Designing a minibinder against ribosomal protein bS16c

The starting design is a 65-residue minibinder that lays a short strand and two helices against the small ribosomal subunit protein bS16c. All structures and binding outcomes here are computer predictions, and none has been measured.

Target sequence: MVKLRLKRCGRKQRAVYRIVAIDVRSRREGKDLQKVGFYDPIKNQTYLNVPAILYFLEKGAQPTETVQDILKKAEVFKELRLNQPKFN

Starting design: SPVMVLNVPYDPDNLEGVARDAARQLLARLDEKYGPSPETTRAAQIIGAILLEGLRLAAEDADDD

Structure prediction before any mutation:
Amino acid sequence: MVKLRLKRCGRKQRAVYRIVAIDVRSRREGKDLQKVGFYDPIKNQTYLNVPAILYFLEKGAQPTETVQDILKKAEVFKELRLNQPKFN
Amino acid sequence: SPVMVLNVPYDPDNLEGVARDAARQLLARLDEKYGPSPETTRAAQIIGAILLEGLRLAAEDADDD
Repeated sequence: MVKLRLKRCGRKQRAVYRIVAIDVRSRREGKDLQKVGFYDPIKNQTYLNVPAILYFLEKGAQPTETVQDILKKAEVFKELRLNQPKFN
Repeated sequence: SPVMVLNVPYDPDNLEGVARDAARQLLARLDEKYGPSPETTRAAQIIGAILLEGLRLAAEDADDD
């Protein structure tokens, strides 16, 4: 099973946050499958490898339980297209 | 392939608003590139929530000293 998760990286007080795809069932690699983005709060920028993110989500990658809880509780993400028709 | 860069200001007084605006920026670009779909909508929601987690962690790190 592949998960998309956030990893804190960098030096003390200079942390950046990587977005990684990780295979939680394959222990032999012991490492992230792919870095698909990161957030740098010092530079106010987020970098996304969008084709890679879409690929892993299409293959069934799941967000972490923390992110799923945010999606349930933070109504701000439920209607990103407030002024557009829904599909299907 | 192409890396997308979003401007995501760190505003500790409005973390949810910043994350939502980033998710909306992303969704607009996904719609333009791939066409609107439930899959791209879900991707923008997930990435927005990941960014909100990151913003909250950054705010906690600043307070923790």

The binder's strand pairs with a target strand, Met4 and Leu6 making backbone hydrogen bonds to target Leu48 and Thr46. Its first helix rests on target Val76, Phe77 and Leu80. Its second helix runs across the target's sheet and helices, ending near a salt bridge from binder Asp61 to target Arg8. Every edit is made in the binder, and each trial is compared with the working design, the best so far.

Trial 1, p.Arg20Lys, leaves predicted binding about the same. In the first helix, lysine lies against target Val76 as arginine did. Both offer a long hydrocarbon stem, which may be all this contact needs. The edit is not kept.

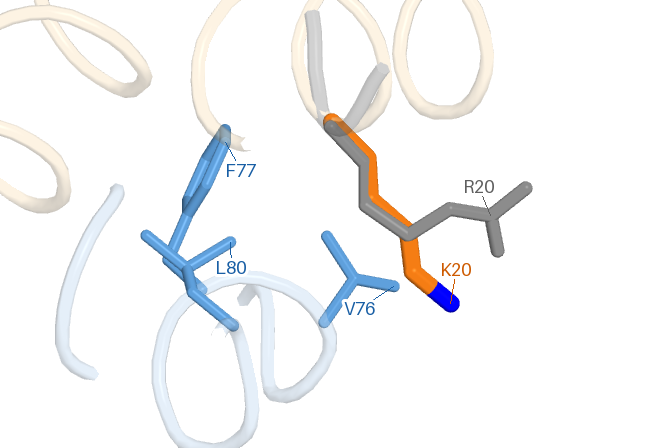
The p.Arg20Lys edit beside target Val76, Phe77 and Leu80, with the old side chain gray, the new one orange and target residues blue. Only one of the repeated predictions is pictured each time, with dashes for its possible hydrogen bonds; the text goes by what most predictions agree on, which may be fewer bonds.

Trial 2 makes p.Leu27Ala, with no appreciable change in predicted binding. This first-helix leucine touches target Leu80 and Arg81, whereas alanine reaches only Leu80. The extra bulk appears to contribute little, but removing it brings no gain, so leucine stays.

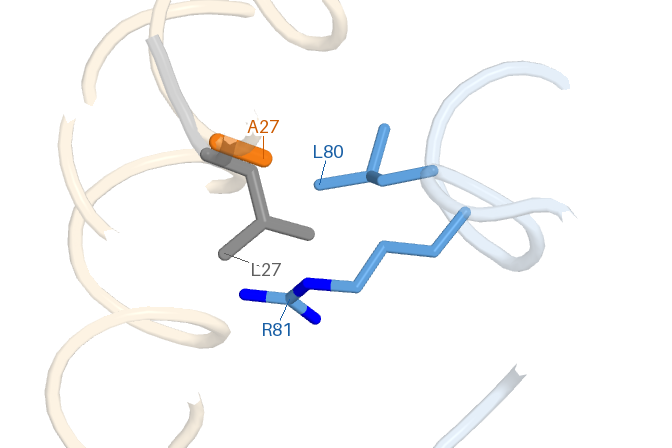
The p.Leu27Ala edit with target Leu80 and Arg81.

In trial 3, p.Val5Ile + p.Ile46Met + p.Gly48Ala + p.Ile50Ala is predicted to weaken binding greatly. The variant cannot be placed reliably on the target. In the working design, strand residue Val5 meets target Gln45 and Tyr47. In the second helix, Ile46 meets target Pro63, Gly48 grazes Phe77, and Ile50 sits against Ile19 and Val67. Shortening Ile50 could leave a hydrophobic cavity, but no single edit can be blamed.

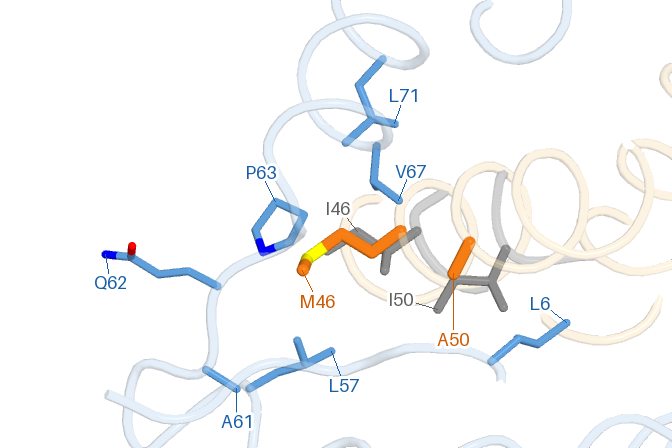
The p.Ile46Met and p.Ile50Ala edits among target Leu6, Leu57, Pro63, Val67 and Leu71.

Trial 4 introduces p.Met4Arg, and predicted binding weakens sharply. Arginine preserves the strand's backbone bond to target Leu48 but loses methionine's contact with Val50. Farther along, binder Val8 loses its hold on target Tyr39 and Asn44. A charged group probably suits this nonpolar spot poorly and unsettles the strand pairing.

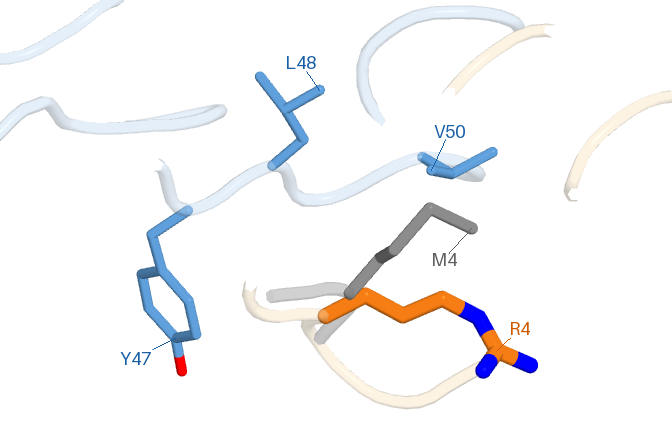
The p.Met4Arg edit near target Tyr47, Leu48 and Val50.

Trial 5, p.Val3Ile + p.Arg20Thr + p.Arg42Ser + p.Gln45Trp, is predicted neither to strengthen nor to weaken binding. Ile3 adds target Asn49 to the existing Tyr47 contact, and Thr20 hydrogen-bonds to the backbone of target Val76. Position 42 remains marginal. Trp45 gives up glutamine's hydrogen bond to target Phe77 and lies against Leu80 and Pro85. Gains and losses may cancel, and the set is not adopted.

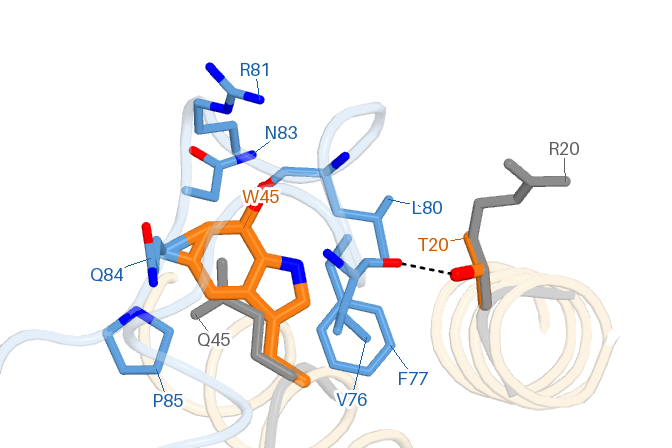
The p.Gln45Trp and p.Arg20Thr edits with target Val76, Phe77, Leu80 and Pro85.

With p.Pro2Ile + p.Pro9Ala + p.Ala43Leu + p.Ile46Met, trial 6 is predicted to weaken binding severely. No dependable bound arrangement emerges. The original prolines, in the loops flanking the strand, hardly meet the target, and Ala43 only brushes target Leu54 and Leu57. Lost loop rigidity or a crowded second helix could be responsible. The replacement of Ile46, beside target Pro63, recurs from trial 3, but again with other edits.

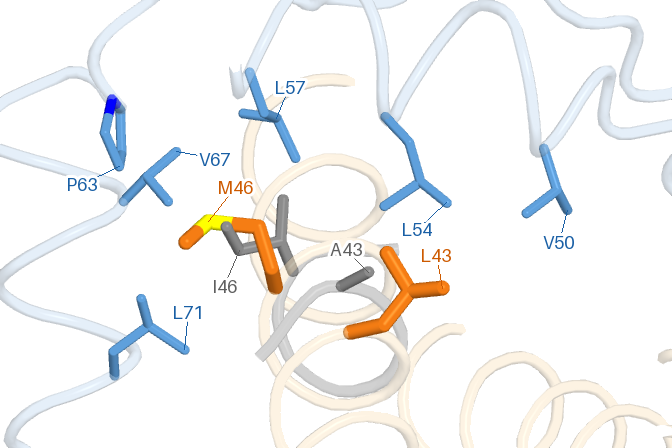
The p.Ile46Met and p.Ala43Leu edits near target Leu54, Leu57, Pro63 and Val67.

Trial 7, p.Leu30Phe, is predicted to weaken binding. Leucine in the first helix only skims target Val50 and Leu54, while phenylalanine makes firmer contact with Val50. The contacts do not explain the loss, and the edit is discarded.

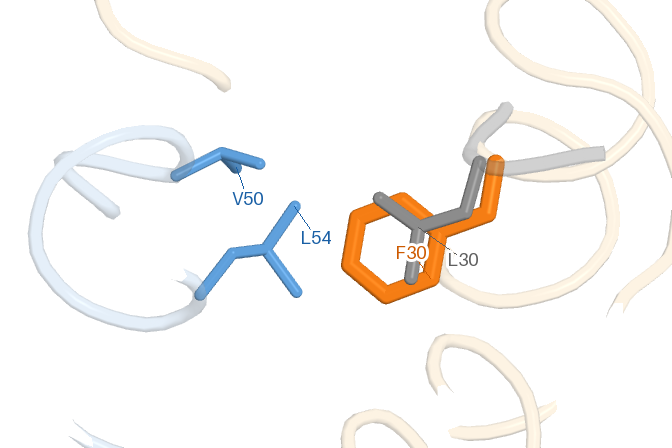
The p.Leu30Phe edit beside target Val50 and Leu54.

For trial 8, p.Gly54Glu, the prediction is much weaker binding. Glycine in the second helix faces target Leu6, Tyr17 and Tyr39 with only slight contact. Glutamate yields no trustworthy complex, plausibly because it forces a long, charged side chain into a confined and largely nonpolar space.

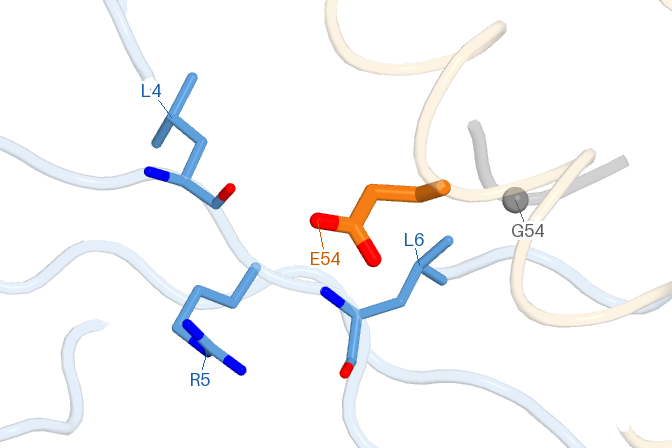
The p.Gly54Glu edit near target Leu4, Arg5 and Leu6.

Trial 9 tests p.Ala49Arg, which is predicted to weaken binding drastically. Alanine in the second helix nestles against target Ile70, Leu71 and Phe77. With arginine the binder finds no convincing placement, suggesting that this hydrophobic site cannot accommodate its size, its charge or both.

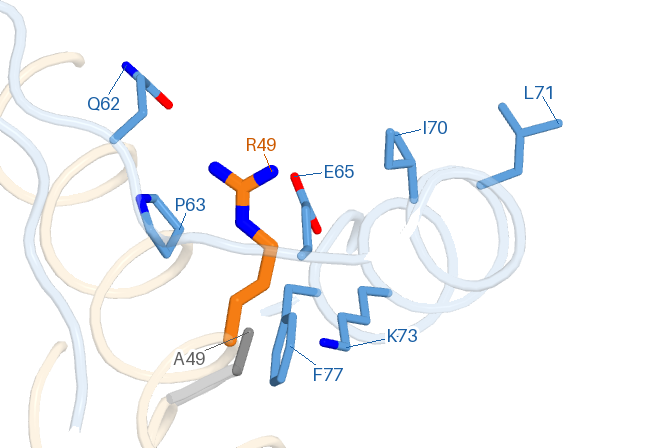
The p.Ala49Arg edit among target residues including Ile70, Leu71 and Phe77.

Trial 10, p.Val3Met, is predicted to strengthen binding. Just ahead of the strand, valine touches only target Tyr47, but methionine also reaches Leu48 and Asn49. Its longer, flexible side chain probably covers more of the target alongside the paired strands. This variant becomes the working design.

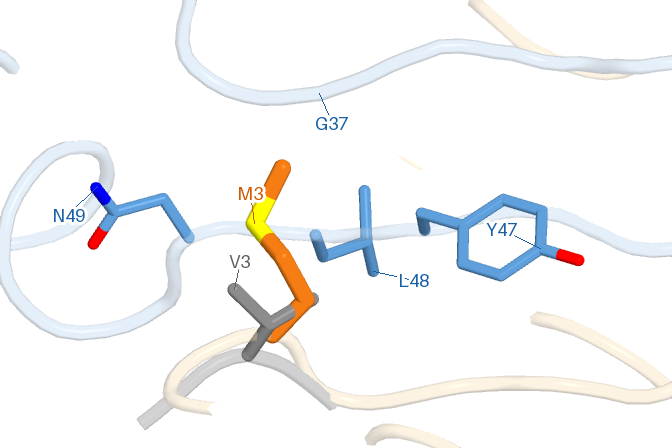
The p.Val3Met edit with target Tyr47, Leu48 and Asn49.

In trial 11, p.Ala49Val greatly weakens predicted binding. Valine retains alanine's partners and adds target Val67, but binder Glu53 loses contact with target Thr66. Even a modest, uncharged enlargement seems to disturb the seating of the helix, and valine's branching also suits helices less well.

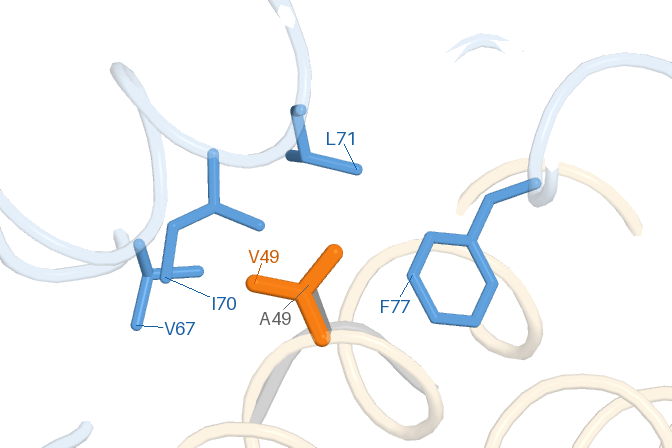
The p.Ala49Val edit against target Val67, Ile70, Leu71 and Phe77.

Trial 12 combines p.Pro38Glu + p.Thr41Val + p.Gln45Glu + p.Asp65Gln and is predicted to weaken binding. Position 38, at the start of the second helix, has no stable target contact before or after. Val41, Glu45 and the terminal Gln65 lose the hydrogen bonds their predecessors made to target Arg81, Phe77 and Gln13, respectively, although binder Ser37 and Thr40 now bond to Arg81. The cost cannot be assigned to one edit, and the set is dropped.

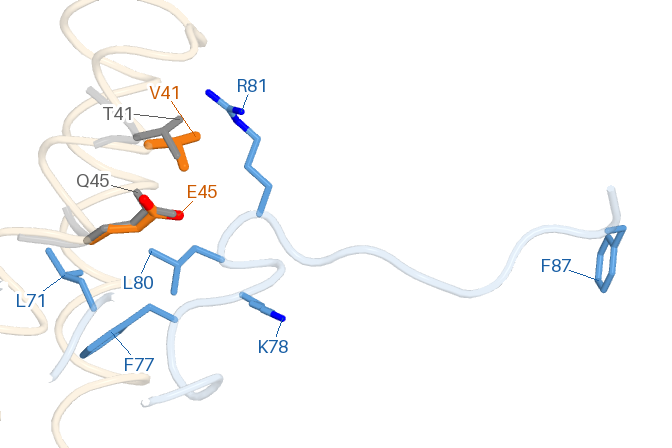
The p.Gln45Glu and p.Thr41Val edits near target Leu71, Phe77, Leu80 and Arg81.

Trial 13, p.Ala49Leu, is predicted to weaken binding substantially. Leucine gains target Val67 but loses Ile70, while binder Ile50 and Glu53 lose target Val67 and Thr66. Leucine is both hydrophobic and comfortable in a helix, so excess size is the likeliest common explanation for the arginine, valine and leucine results.

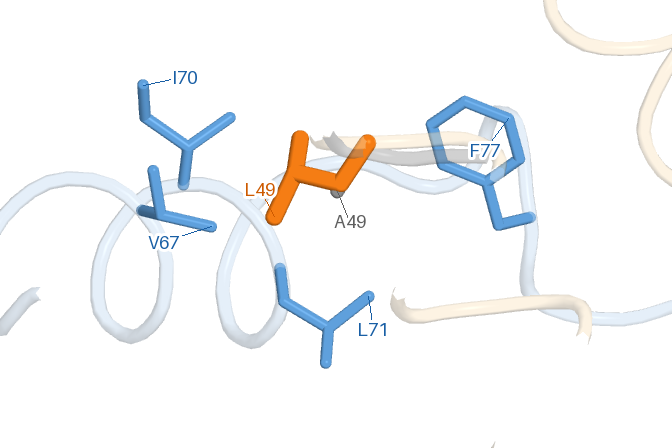
The p.Ala49Leu edit against target Val67, Ile70, Leu71 and Phe77.

Predicted binding weakens in trial 14, with p.Pro2Gln + p.Leu6Phe + p.Asp31Glu + p.Leu55Gly. Gln2 remains peripheral, Phe6 keeps the strand's contacts with target Thr46 and Leu48, and Glu31 preserves the salt bridge to target Arg81. Gly55 largely gives up leucine's contact with target Tyr39, which binder Val8 also loses. Uncovering that aromatic ring may contribute, as may placing a flexible glycine in the helix, but neither effect is isolated.

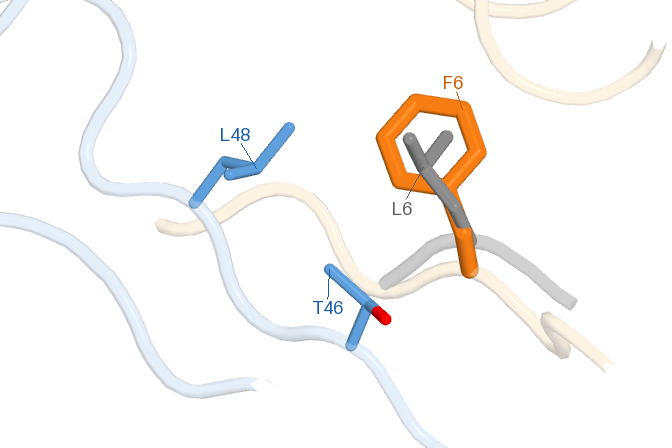
The p.Leu6Phe edit beside target Thr46 and Leu48.

Trial 15 makes p.Gly54Ala and is predicted to strengthen binding. The added methyl group settles against target Leu6, Tyr17 and Tyr39, which glycine scarcely reached, although binder Ala58 loses target Pro41. Alanine probably fills a small gap that glutamate could not fit, and it also favors helical structure. The edit is carried forward with Met3.

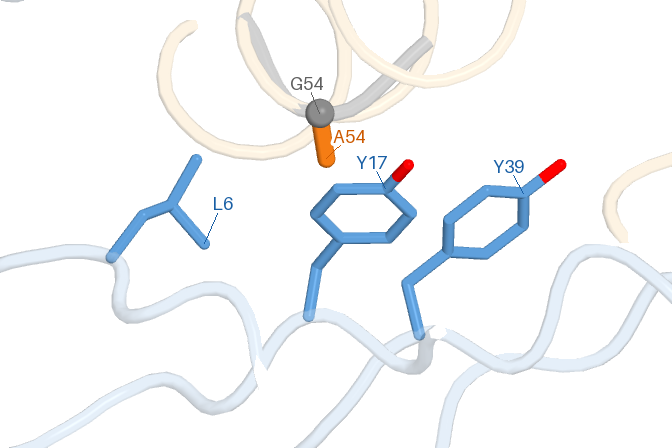
The p.Gly54Ala edit with target Leu6, Tyr17 and Tyr39.

In trial 16, p.Leu6Ala + p.Glu16Tyr + p.Ile46Tyr + p.Ile47Glu is predicted to weaken binding severely. The complex has no reliable geometry. Before the edits, binder Leu6 and Ile47 both rest on target Leu48, with Ile47 also meeting Ile53, while Glu16 and Ile46 touch target Val76 and Pro63. Shrinking one hydrophobic residue and charging another could disrupt the packing around target Leu48, though the bulky tyrosines may also matter.

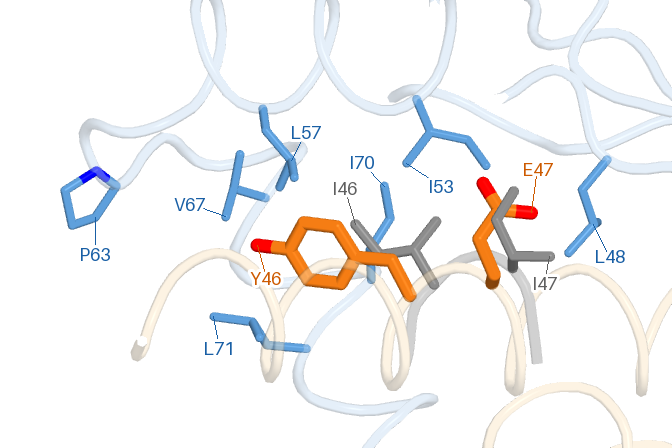
The p.Ile46Tyr and p.Ile47Glu edits among target Leu48, Ile53, Leu57 and Pro63.

Trial 17, p.Tyr10Leu + p.Thr41Val + p.Gln45Glu + p.Asp65Gln, is predicted to strengthen binding. In the loop after the strand, Leu10 keeps tyrosine's backbone hydrogen bond to target Asn44 and adds one to Tyr39, as does binder Val8. Val41 and Glu45 again give up hydrogen bonds to target Arg81 and Phe77, and Gln65 only grazes Gln13. Those three edits also appeared in trial 12, which hints that Leu10 helps by reseating the loop. However, Pro38 is now retained and Ala54 is present, so the credit remains uncertain. All four edits are kept.

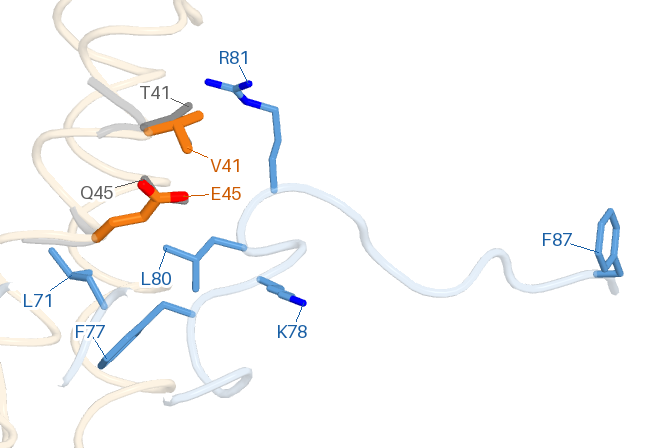
The p.Gln45Glu and p.Thr41Val edits with target Leu71, Phe77, Leu80 and Arg81.

This variant is the best overall. It carries p.Val3Met + p.Tyr10Leu + p.Thr41Val + p.Gln45Glu + p.Gly54Ala + p.Asp65Gln, has a confidently modelled interface, and is predicted to bind much more strongly than the starting design.

Final design: SPMMVLNVPLDPDNLEGVARDAARQLLARLDEKYGPSPETVRAAEIIGAILLEALRLAAEDADDQ

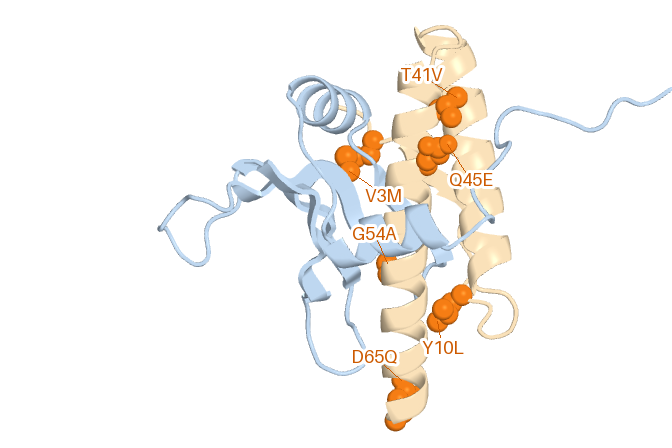
The final complex, with the target pale blue, the binder pale orange and side chains that differ from the start as orange spheres.

Against this target, the predictions favor a paired strand beside a closely fitted hydrophobic helix. The strand region does best with methionine at binder positions 3 and 4, covering target Tyr47 to Val50, and backbone bonds from positions 8 and 10 to target Tyr39 and Asn44 accompany the best result. The second helix does best with alanine at 49, against target Ile70, Leu71 and Phe77, and at 54, against target Leu6, Tyr17 and Tyr39. Binder Leu6, Ile46, Ile47, Ile50 and Leu55 seem worth preserving, though they were changed only in groups. The salt bridges from binder Asp31 and Asp61 to target Arg81 and Arg8 persist in the final design, while binder positions 20 and 27 tolerate some change. The predictions disfavor arginine at binder position 4, phenylalanine at 30, glutamate at 54 and side chains larger than alanine at 49.